# Mutating a minibinder against a YceI-like protein

Our target is a lipid/polyisoprenoid-binding YceI-like domain-containing protein from Bacteroidota.

Target sequence: MQRTLTNTSASILVIMMAMGTFSLSAQKLITKTMVVDFYSTTPIEDIKAHLEDGLGIINTASNKAVFQVKIESFEFEKALMQEHFNENYLHSVRYPKAIFSVTIEGMEDWSNQGEHAVNLVGDMLVHGVTKSINVPAIIAINQAVGMELTANFTIKPEDHGIEVPSLVVAKIAESIDIHVKATFK

Starting minibinder: MTKEEFIKALKEGAKKADSPDDFANEIFEILAEFYLENGDDFTADEFEELEKEFVIKFYREYFKQ

Predicted starting complex, target first:
């Protein structure tokens, strides 16, 4: 005579109930990772910097978002260039963060899977100077892997009061290419 | 989040932060969540000023001992 002890039926019910509930408390989406690369060309060499600790939050009910990065988090290949970036160009002790405050235009339904072309419309604070911006972006939504935001845009240092020295030998680029990739929790 | 939950979260963050700089980074999500939830418009300047105000307020109360 054998006792039957089974857990199988309870497991099936739990899975079905979990599949029925979700979401959205996800009126907020918080970055899991946010990577920013910038690229600047000079006559002598290409200059690259990279950070991985950007922060962002999206409210999907209002389509408003805020993103920020710490200027000191940018890593350069050359330590001297990194020192100059922080001390002479961005003055990161005085202006430690860049902040991007926007409305996401063109996003109607956050549950729709696939790629969505949107515009991030608002302003960007860099080096103590705020400028209005419109940044085209792609929001990719996949229920299995989550959400990803990507954007490629340019900024001009002079728009933010950043002095770019005119040296006898080389001239730093007048516009900086920015690539952003953020994944969300 | 309610105003009470917001203040509580800021106080808990201040108690756990090792420095004012750590606190400033920790409160980004708390501040952004609270102000975005209300649907208010704010510029990047205004958000930076909010961060600074709360850092100064909690620095004097929790880090100056």
């Amino acid at each position: 005579m054998q006792r039957t002890l089974t857990n199988t039926s309870a497991s099936i019910l739990v899975i079905m109930m979990a599949m029925g509930t979700f979401s959205l408390s996800a009126q907020k989406l918080i970055t899991k990772t946010m990577v920013v690369d910038f690229y600047s060309t000079t006559p002598i060499e290409d200059i690259k910097a990279h950070l991985e600790d950007g922060l962002g939050i999206i409210n999907t009910a209002s389509n408003k978002a805020v993103f920020q990065v710490k200027i000191e988090s940018f890593e350069f290949e050359k330590a001297l260039m990194q020192e100059h970036f922080n001390e002479n160009y961005l003055h990161s002790v005085r202006y430690p963060k860049a902040i991007f405050s926007v409305t996401i235009e063109g996003m109607e339904d956050w549950s729709n899977q696939g790629e969505h072309a949107v515009n991030l419309v608002g302003d960007m604070l860099v080096h103590g100077v705020t400028k209005s911006i419109n940044v085209p972006a792609i929001i990719a939504i996949n229920q299995a892997v989550g959400m990803e935001l990507t954007a490629n845009f340019t900024i001009k240092p002079e728009d933010h009061g950043i002095e770019v020295p005119s040296l006898v030998v080389a001239k730093i680029a007048e516009s900086i290419d920015i690539h952003v990739k953020a994944t969300f929790k | 989040m309610t105003k009470e939950e917001f203040i509580k979260a800021l106080k808990e963050g201040a108690k756990k932060a090792d420095s004012p700089d750590d606190f400033a980074n920790e409160i980004f999500e708390i501040l952004a969540e609270f102000y975005l939830e209300n649907g208010d418009d704010f510029t990047a300047d205004e958000f930076e000023e909010l961060e600074k105000e709360f850092v100064i307020k909690f620095y004097r109360e929790y880090f100056k001992q």

Every structure here is predicted, and every effect comes from comparing computed interfaces rather than from measurement.

1. We begin with N25D+G39M+E48V, and the binder is predicted to bind worse. In its loop, M39 rests against target K64, which glycine only grazed, but the backbone hydrogen bond from binder F42 to target S101 disappears. D25 remains marginal, and V48 meets target I99 and L125 as glutamate did. Replacing a flexible glycine may disturb the loop, though we cannot separate the three mutations. The starting design stays the running best.

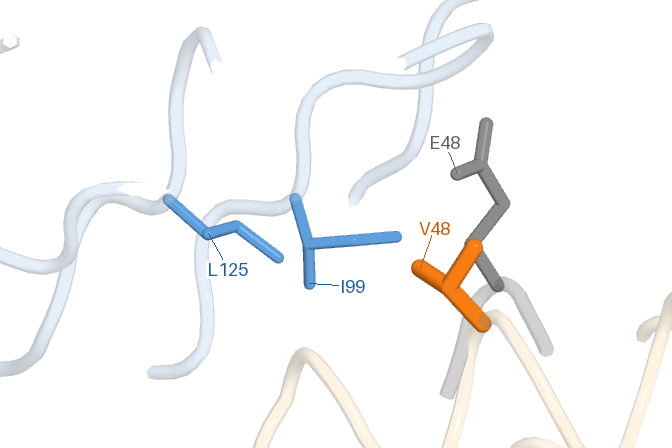
E48V, with the old binder laid onto the new pose, shows the old side chain in gray, the new one in orange, and target I99 and L125 in blue. Only one of the repeated predictions is pictured each time, with dashes for its possible hydrogen bonds; the text follows the consensus of the predictions, so the two can differ.

2. With A24F+L36R+D45S, predicted affinity falls sharply. No reliable binding arrangement emerges, so we have only the old contacts to consult. Binder L36 lay against target I57, K64 and A65, and binder D45 hydrogen-bonded to target T130. Arginine would bring positive charge to a largely nonpolar patch beside a lysine, which is one plausible cause.

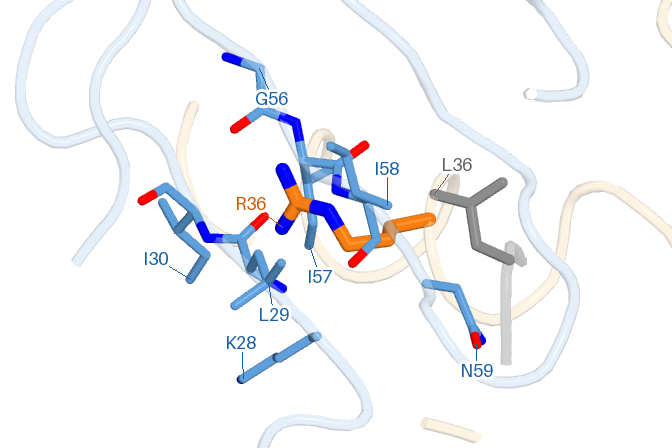
L36R is laid onto the earlier design's pose, near target K28, I30, I57 and N59.

3. Now take E48M alone: it is predicted to bind worse. This position on the binder's third helix leans on target I99 and L125 both before and after. Methionine might seem the natural partner for such greasy residues, and the contacts do not explain why glutamate fares better.

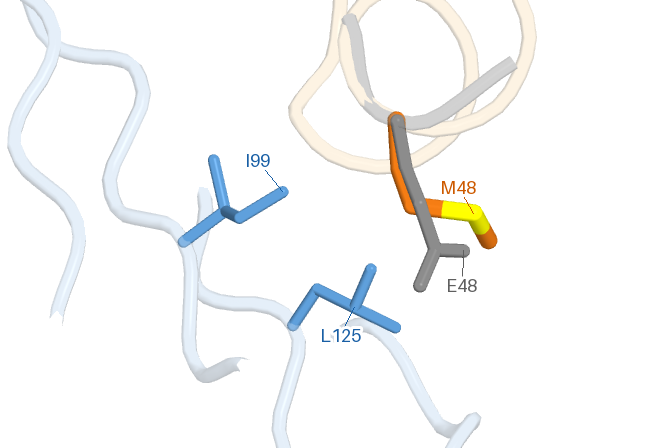
E48M appears beside target I99 and L125.

4. This step makes N25Y+E37R+T43Y, and predicted affinity drops a long way. The original residues were all peripheral: binder N25 brushed target L55 and K70, binder E37 target N59, and binder T43 target S101 and D123. The variant cannot be placed with confidence. Perhaps these edges lack room for larger side chains, or the charge reversal is unwelcome.

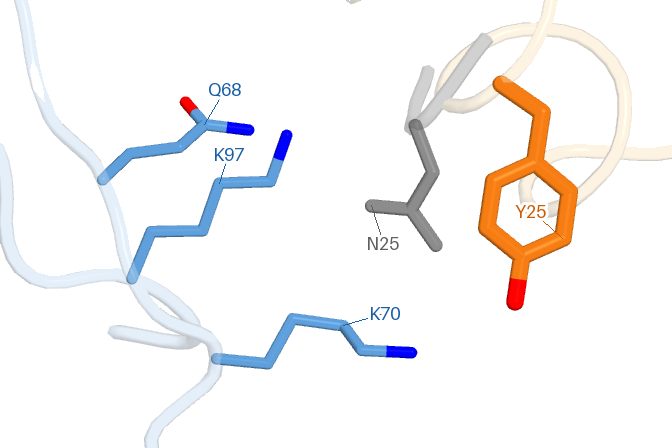
N25Y is overlaid on the earlier design's pose, with target Q68, K70 and K97.

5. Next comes F28D+Y35I+D45T, which is predicted to bind worse. In the binder's second helix, F28 covered target L55, G56, I57, V66 and Q68. Aspartate gives this up for a salt bridge to target K97, and the binder shifts. Its I35 now reaches target V66 and I99, while its T45 lacks the old hydrogen bond to target T130. The new contacts apparently fail to repay the losses.

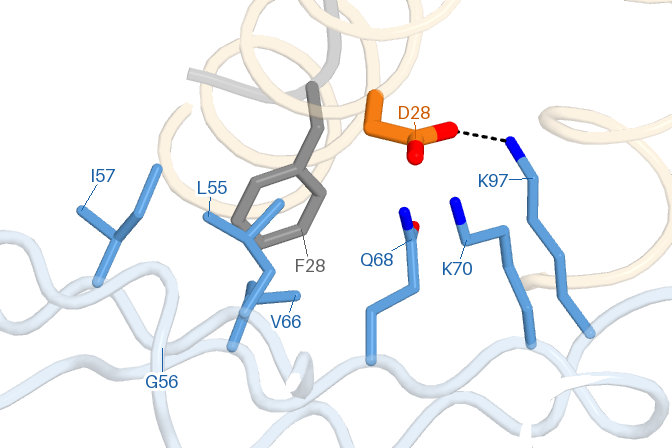
F28D is shown among target L55, G56, I57, V66, Q68, K70 and K97.

6. The combination A24K+F28M+L36V is predicted to bind much worse, and its placement is uncertain. Binder positions 28 and 36 stay hydrophobic, but one loses its ring and the other its reach toward the target strands. Binder K24 may also repel target K97. Hydrophobicity without the matching shape may be insufficient, although no cause is isolated here.

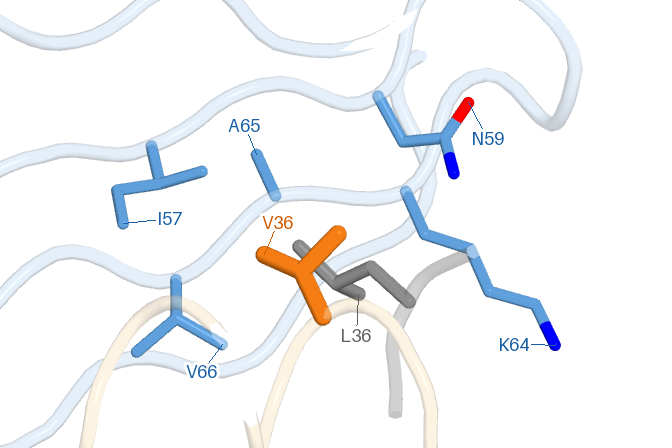
L36V is shown with target I57, N59, K64, A65 and V66.

7. With A44G alone, predicted affinity falls steeply. Binder A44, at the start of the third helix, nestled against target I99, D123 and L125 and made a backbone hydrogen bond to D123. Without its methyl group, no dependable complex is predicted. Glycine probably costs packing and also loosens the helix that positions this bond.

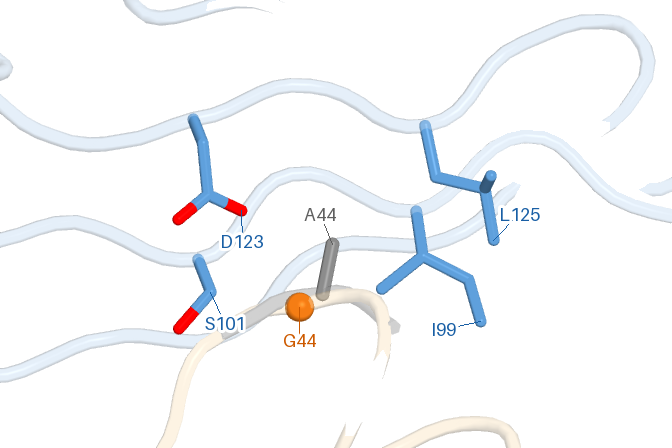
A44G is laid onto the earlier design's pose, beside target I99, S101, D123 and L125.

8. F28Q+A44Q+D45N is predicted to bind far worse, with no trustworthy arrangement to inspect. Polar glutamines replace both the binder's ring over target L55 and V66 and its small methyl against target I99 and L125. Lost packing at one site and crowding at the other are reasonable guesses, and the contribution of D45N is unknown.

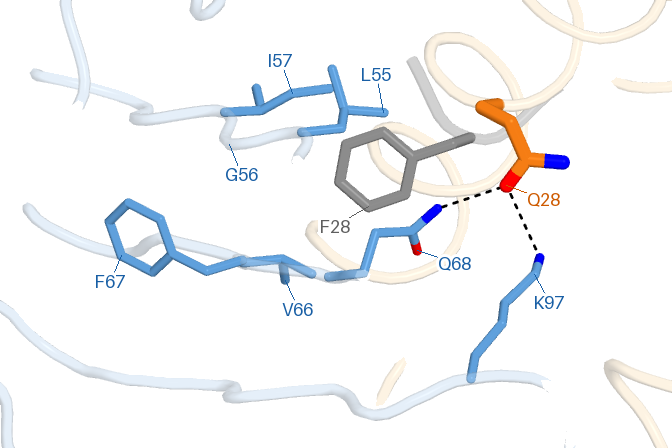
F28Q appears with target residues including L55, V66, F67 and Q68.

9. For A24W, predicted affinity again falls greatly. Binder A24 only skimmed target K97, yet tryptophan leaves the binder without a convincing placement. Together with phenylalanine and lysine in steps 2 and 6, this suggests little room for bulk. A residue that hardly touches the target need not have free space around it.

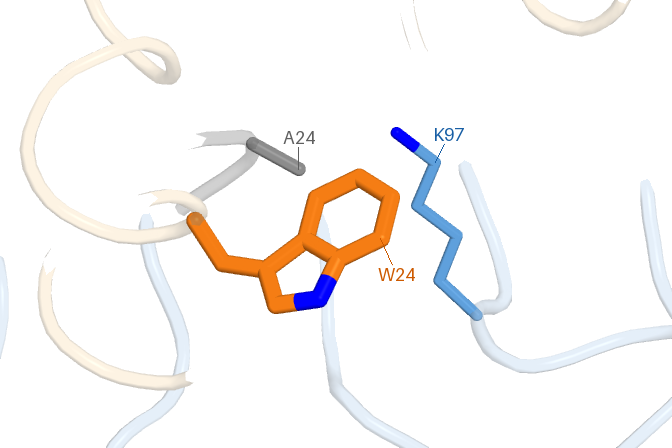
A24W is shown next to target K97.

10. We turn to E48H, and the design is predicted to bind worse. Histidine keeps the contacts with target I99 and L125, as valine and methionine did. All three remove a negative charge, which might matter with target K97 nearby, but the contacts themselves give no answer. Our running best is still the starting design.

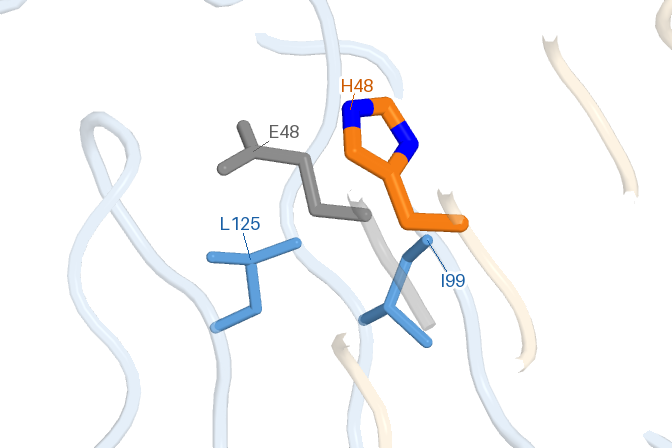
E48H is drawn with target I99 and L125.

11. With I27V, predicted affinity rises, and this becomes the running best. Neither side chain at this position in the binder's second helix makes lasting contact with the target. Nearby, however, binder N25 settles against target L55, and binder E29 against target I57. The smaller residue may act indirectly, by adjusting how the helix sits.

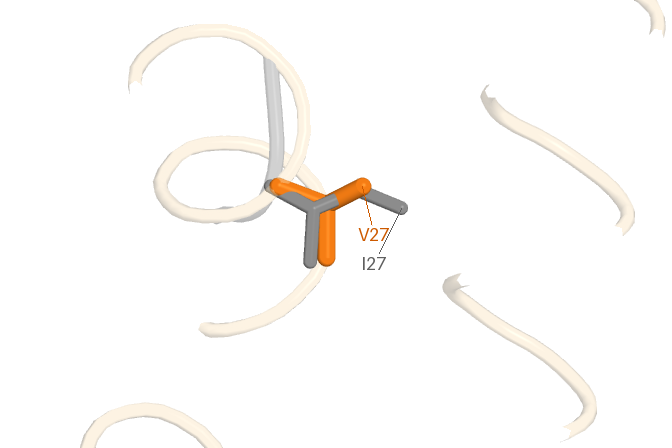
I27V is shown with no target residue close enough to be drawn.

12. Adding A32L to that design makes it bind much worse in the prediction. In the starting design, binder A32 sat directly against target I57, and with leucine there is no reliable fit. The likely reading is that the helix lies too close to the target strands to admit a longer, branched side chain.

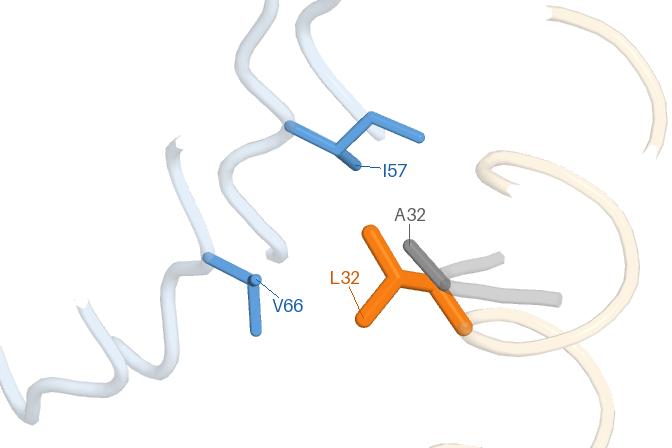
A32L appears beside target I57 and V66.

13. Now consider L36M+F47L+E48I: predicted affinity falls by a large margin. Binder L36 fitted against target I57, K64, A65 and V66, binder F47 against target V66 and I99, and binder E48 against target I99 and L125. All the replacements are hydrophobic, yet the complex becomes uncertain. Altered shape or the lost charge could be responsible, so we cannot single out a mutation.

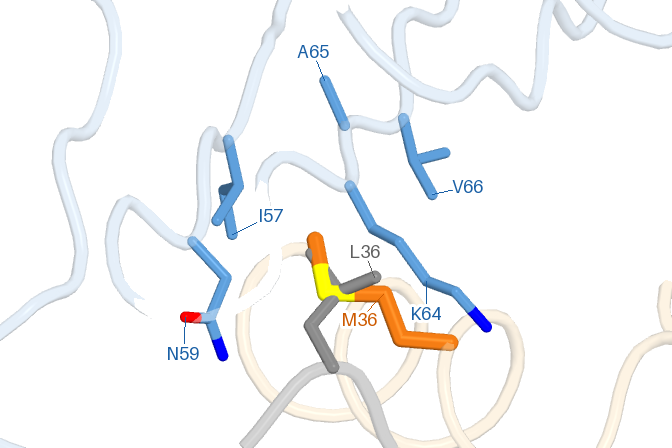
L36M is drawn with target I57, N59, K64, A65 and V66.

14. This step makes E29L+D45T+K52D, which is predicted to bind better and becomes the running best, with I27V retained. Binder K52 had no stable partner, whereas D52 forms a salt bridge to target K97, which binder E48 now also touches. Binder T45 preserves the hydrogen bond to target T130. Binder L29 only grazes target I30 and I57, where glutamate packed, and loses a salt bridge to target K32. Binder F28 and A32 also ease away from target I57. The charge reversal at 52 is an attractive explanation, but it is never tested alone.

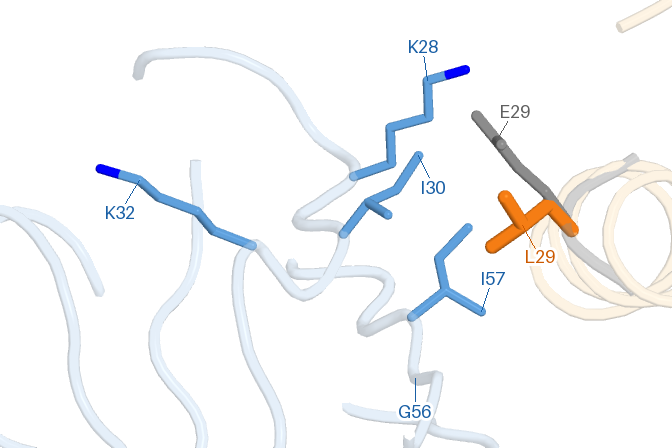
E29L is shown with target K28, I30, K32, G56 and I57.

15. On this new background, E37Q+A44G+E51W is predicted to bind far worse and yields no dependable structure of the complex. Binder E51 had a hydrogen bond to target Q68 and a salt bridge to target K97, a pairing tryptophan cannot reproduce. A44G was already very damaging alone, so it may suffice to explain this outcome.

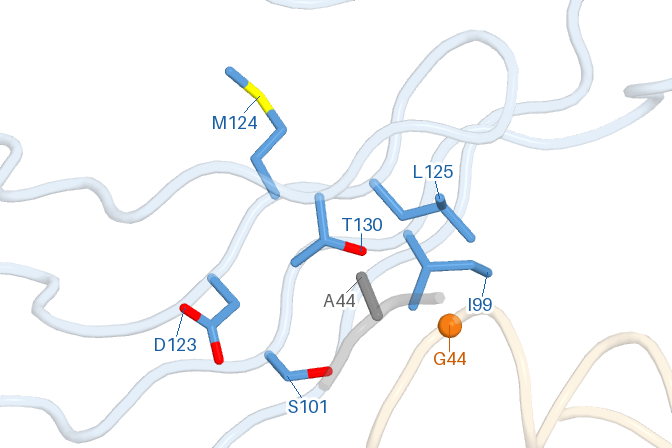
A44G appears with target I99, S101, D123, M124, L125 and T130.

16. With F28D by itself, predicted affinity falls heavily. The ring's contacts with target L55, G56, V66, F67 and Q68 give way to salt bridges with target K70 and K97. The binder shifts, bringing its Y35 onto target V66 and I99, but pulling its N25 off target L55 and breaking the bridge from its D41 to target K64. Here the mutation is isolated, and we can infer that these charge pairs are a poor substitute for broad aromatic packing.

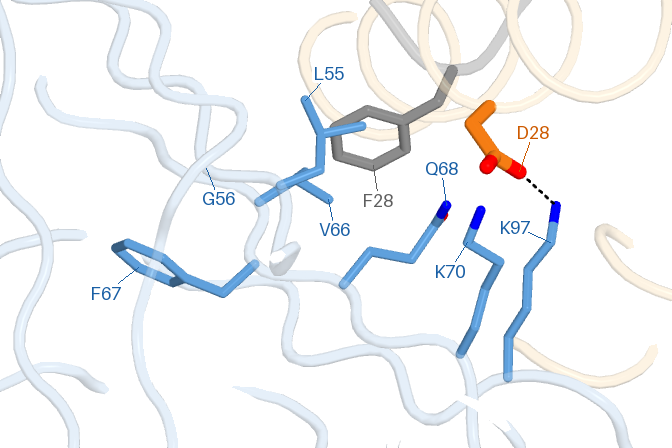
F28D is drawn with target L55, G56, V66, F67, Q68, K70 and K97.

The best design overall comes from step 14. It carries I27V+E29L+D45T+K52D and is predicted to bind far better than the start, with a confidently modelled interface.

Final sequence: MTKEEFIKALKEGAKKADSPDDFANEVFLILAEFYLENGDDFTATEFEELEDEFVIKFYREYFKQ

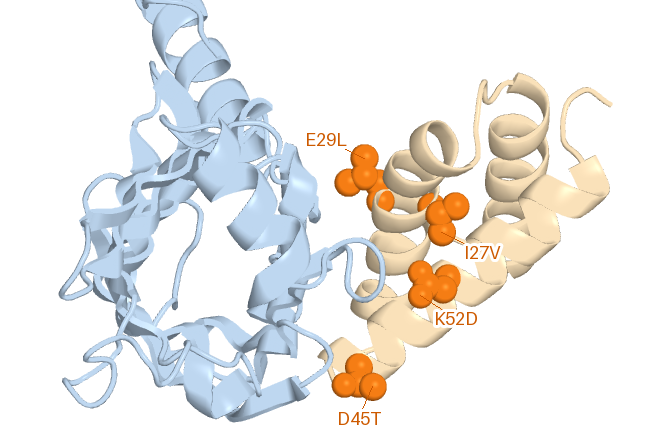
The whole final complex shows the target in pale blue and the binder in pale orange, with the side chains of I27V+E29L+D45T+K52D as orange spheres.

So what does this target want? The predictions favor closely fitted nonpolar side chains across its strands. The clearest cases are an aromatic ring at binder 28, over target L55 and V66, and an alanine at binder 44, against target I99 and L125, with its backbone bonded to target D123. Binder L36 and F47 complete that surface, although they are changed only in combination. Away from direct contact, valine is preferred to isoleucine at binder 27.

Around this core, the favored design sets acids against lysines: binder E33 with target K28, binder D41 with target K64, and binder E51 and D52 with target K97. It also keeps glutamate at binder 48, and a side chain at binder 45 that hydrogen-bonds to target T130. The predictions argue against bulk at binder 24 and 32, glycine at 44, methionine or histidine at 48, and trading the ring at 28 for a negative charge.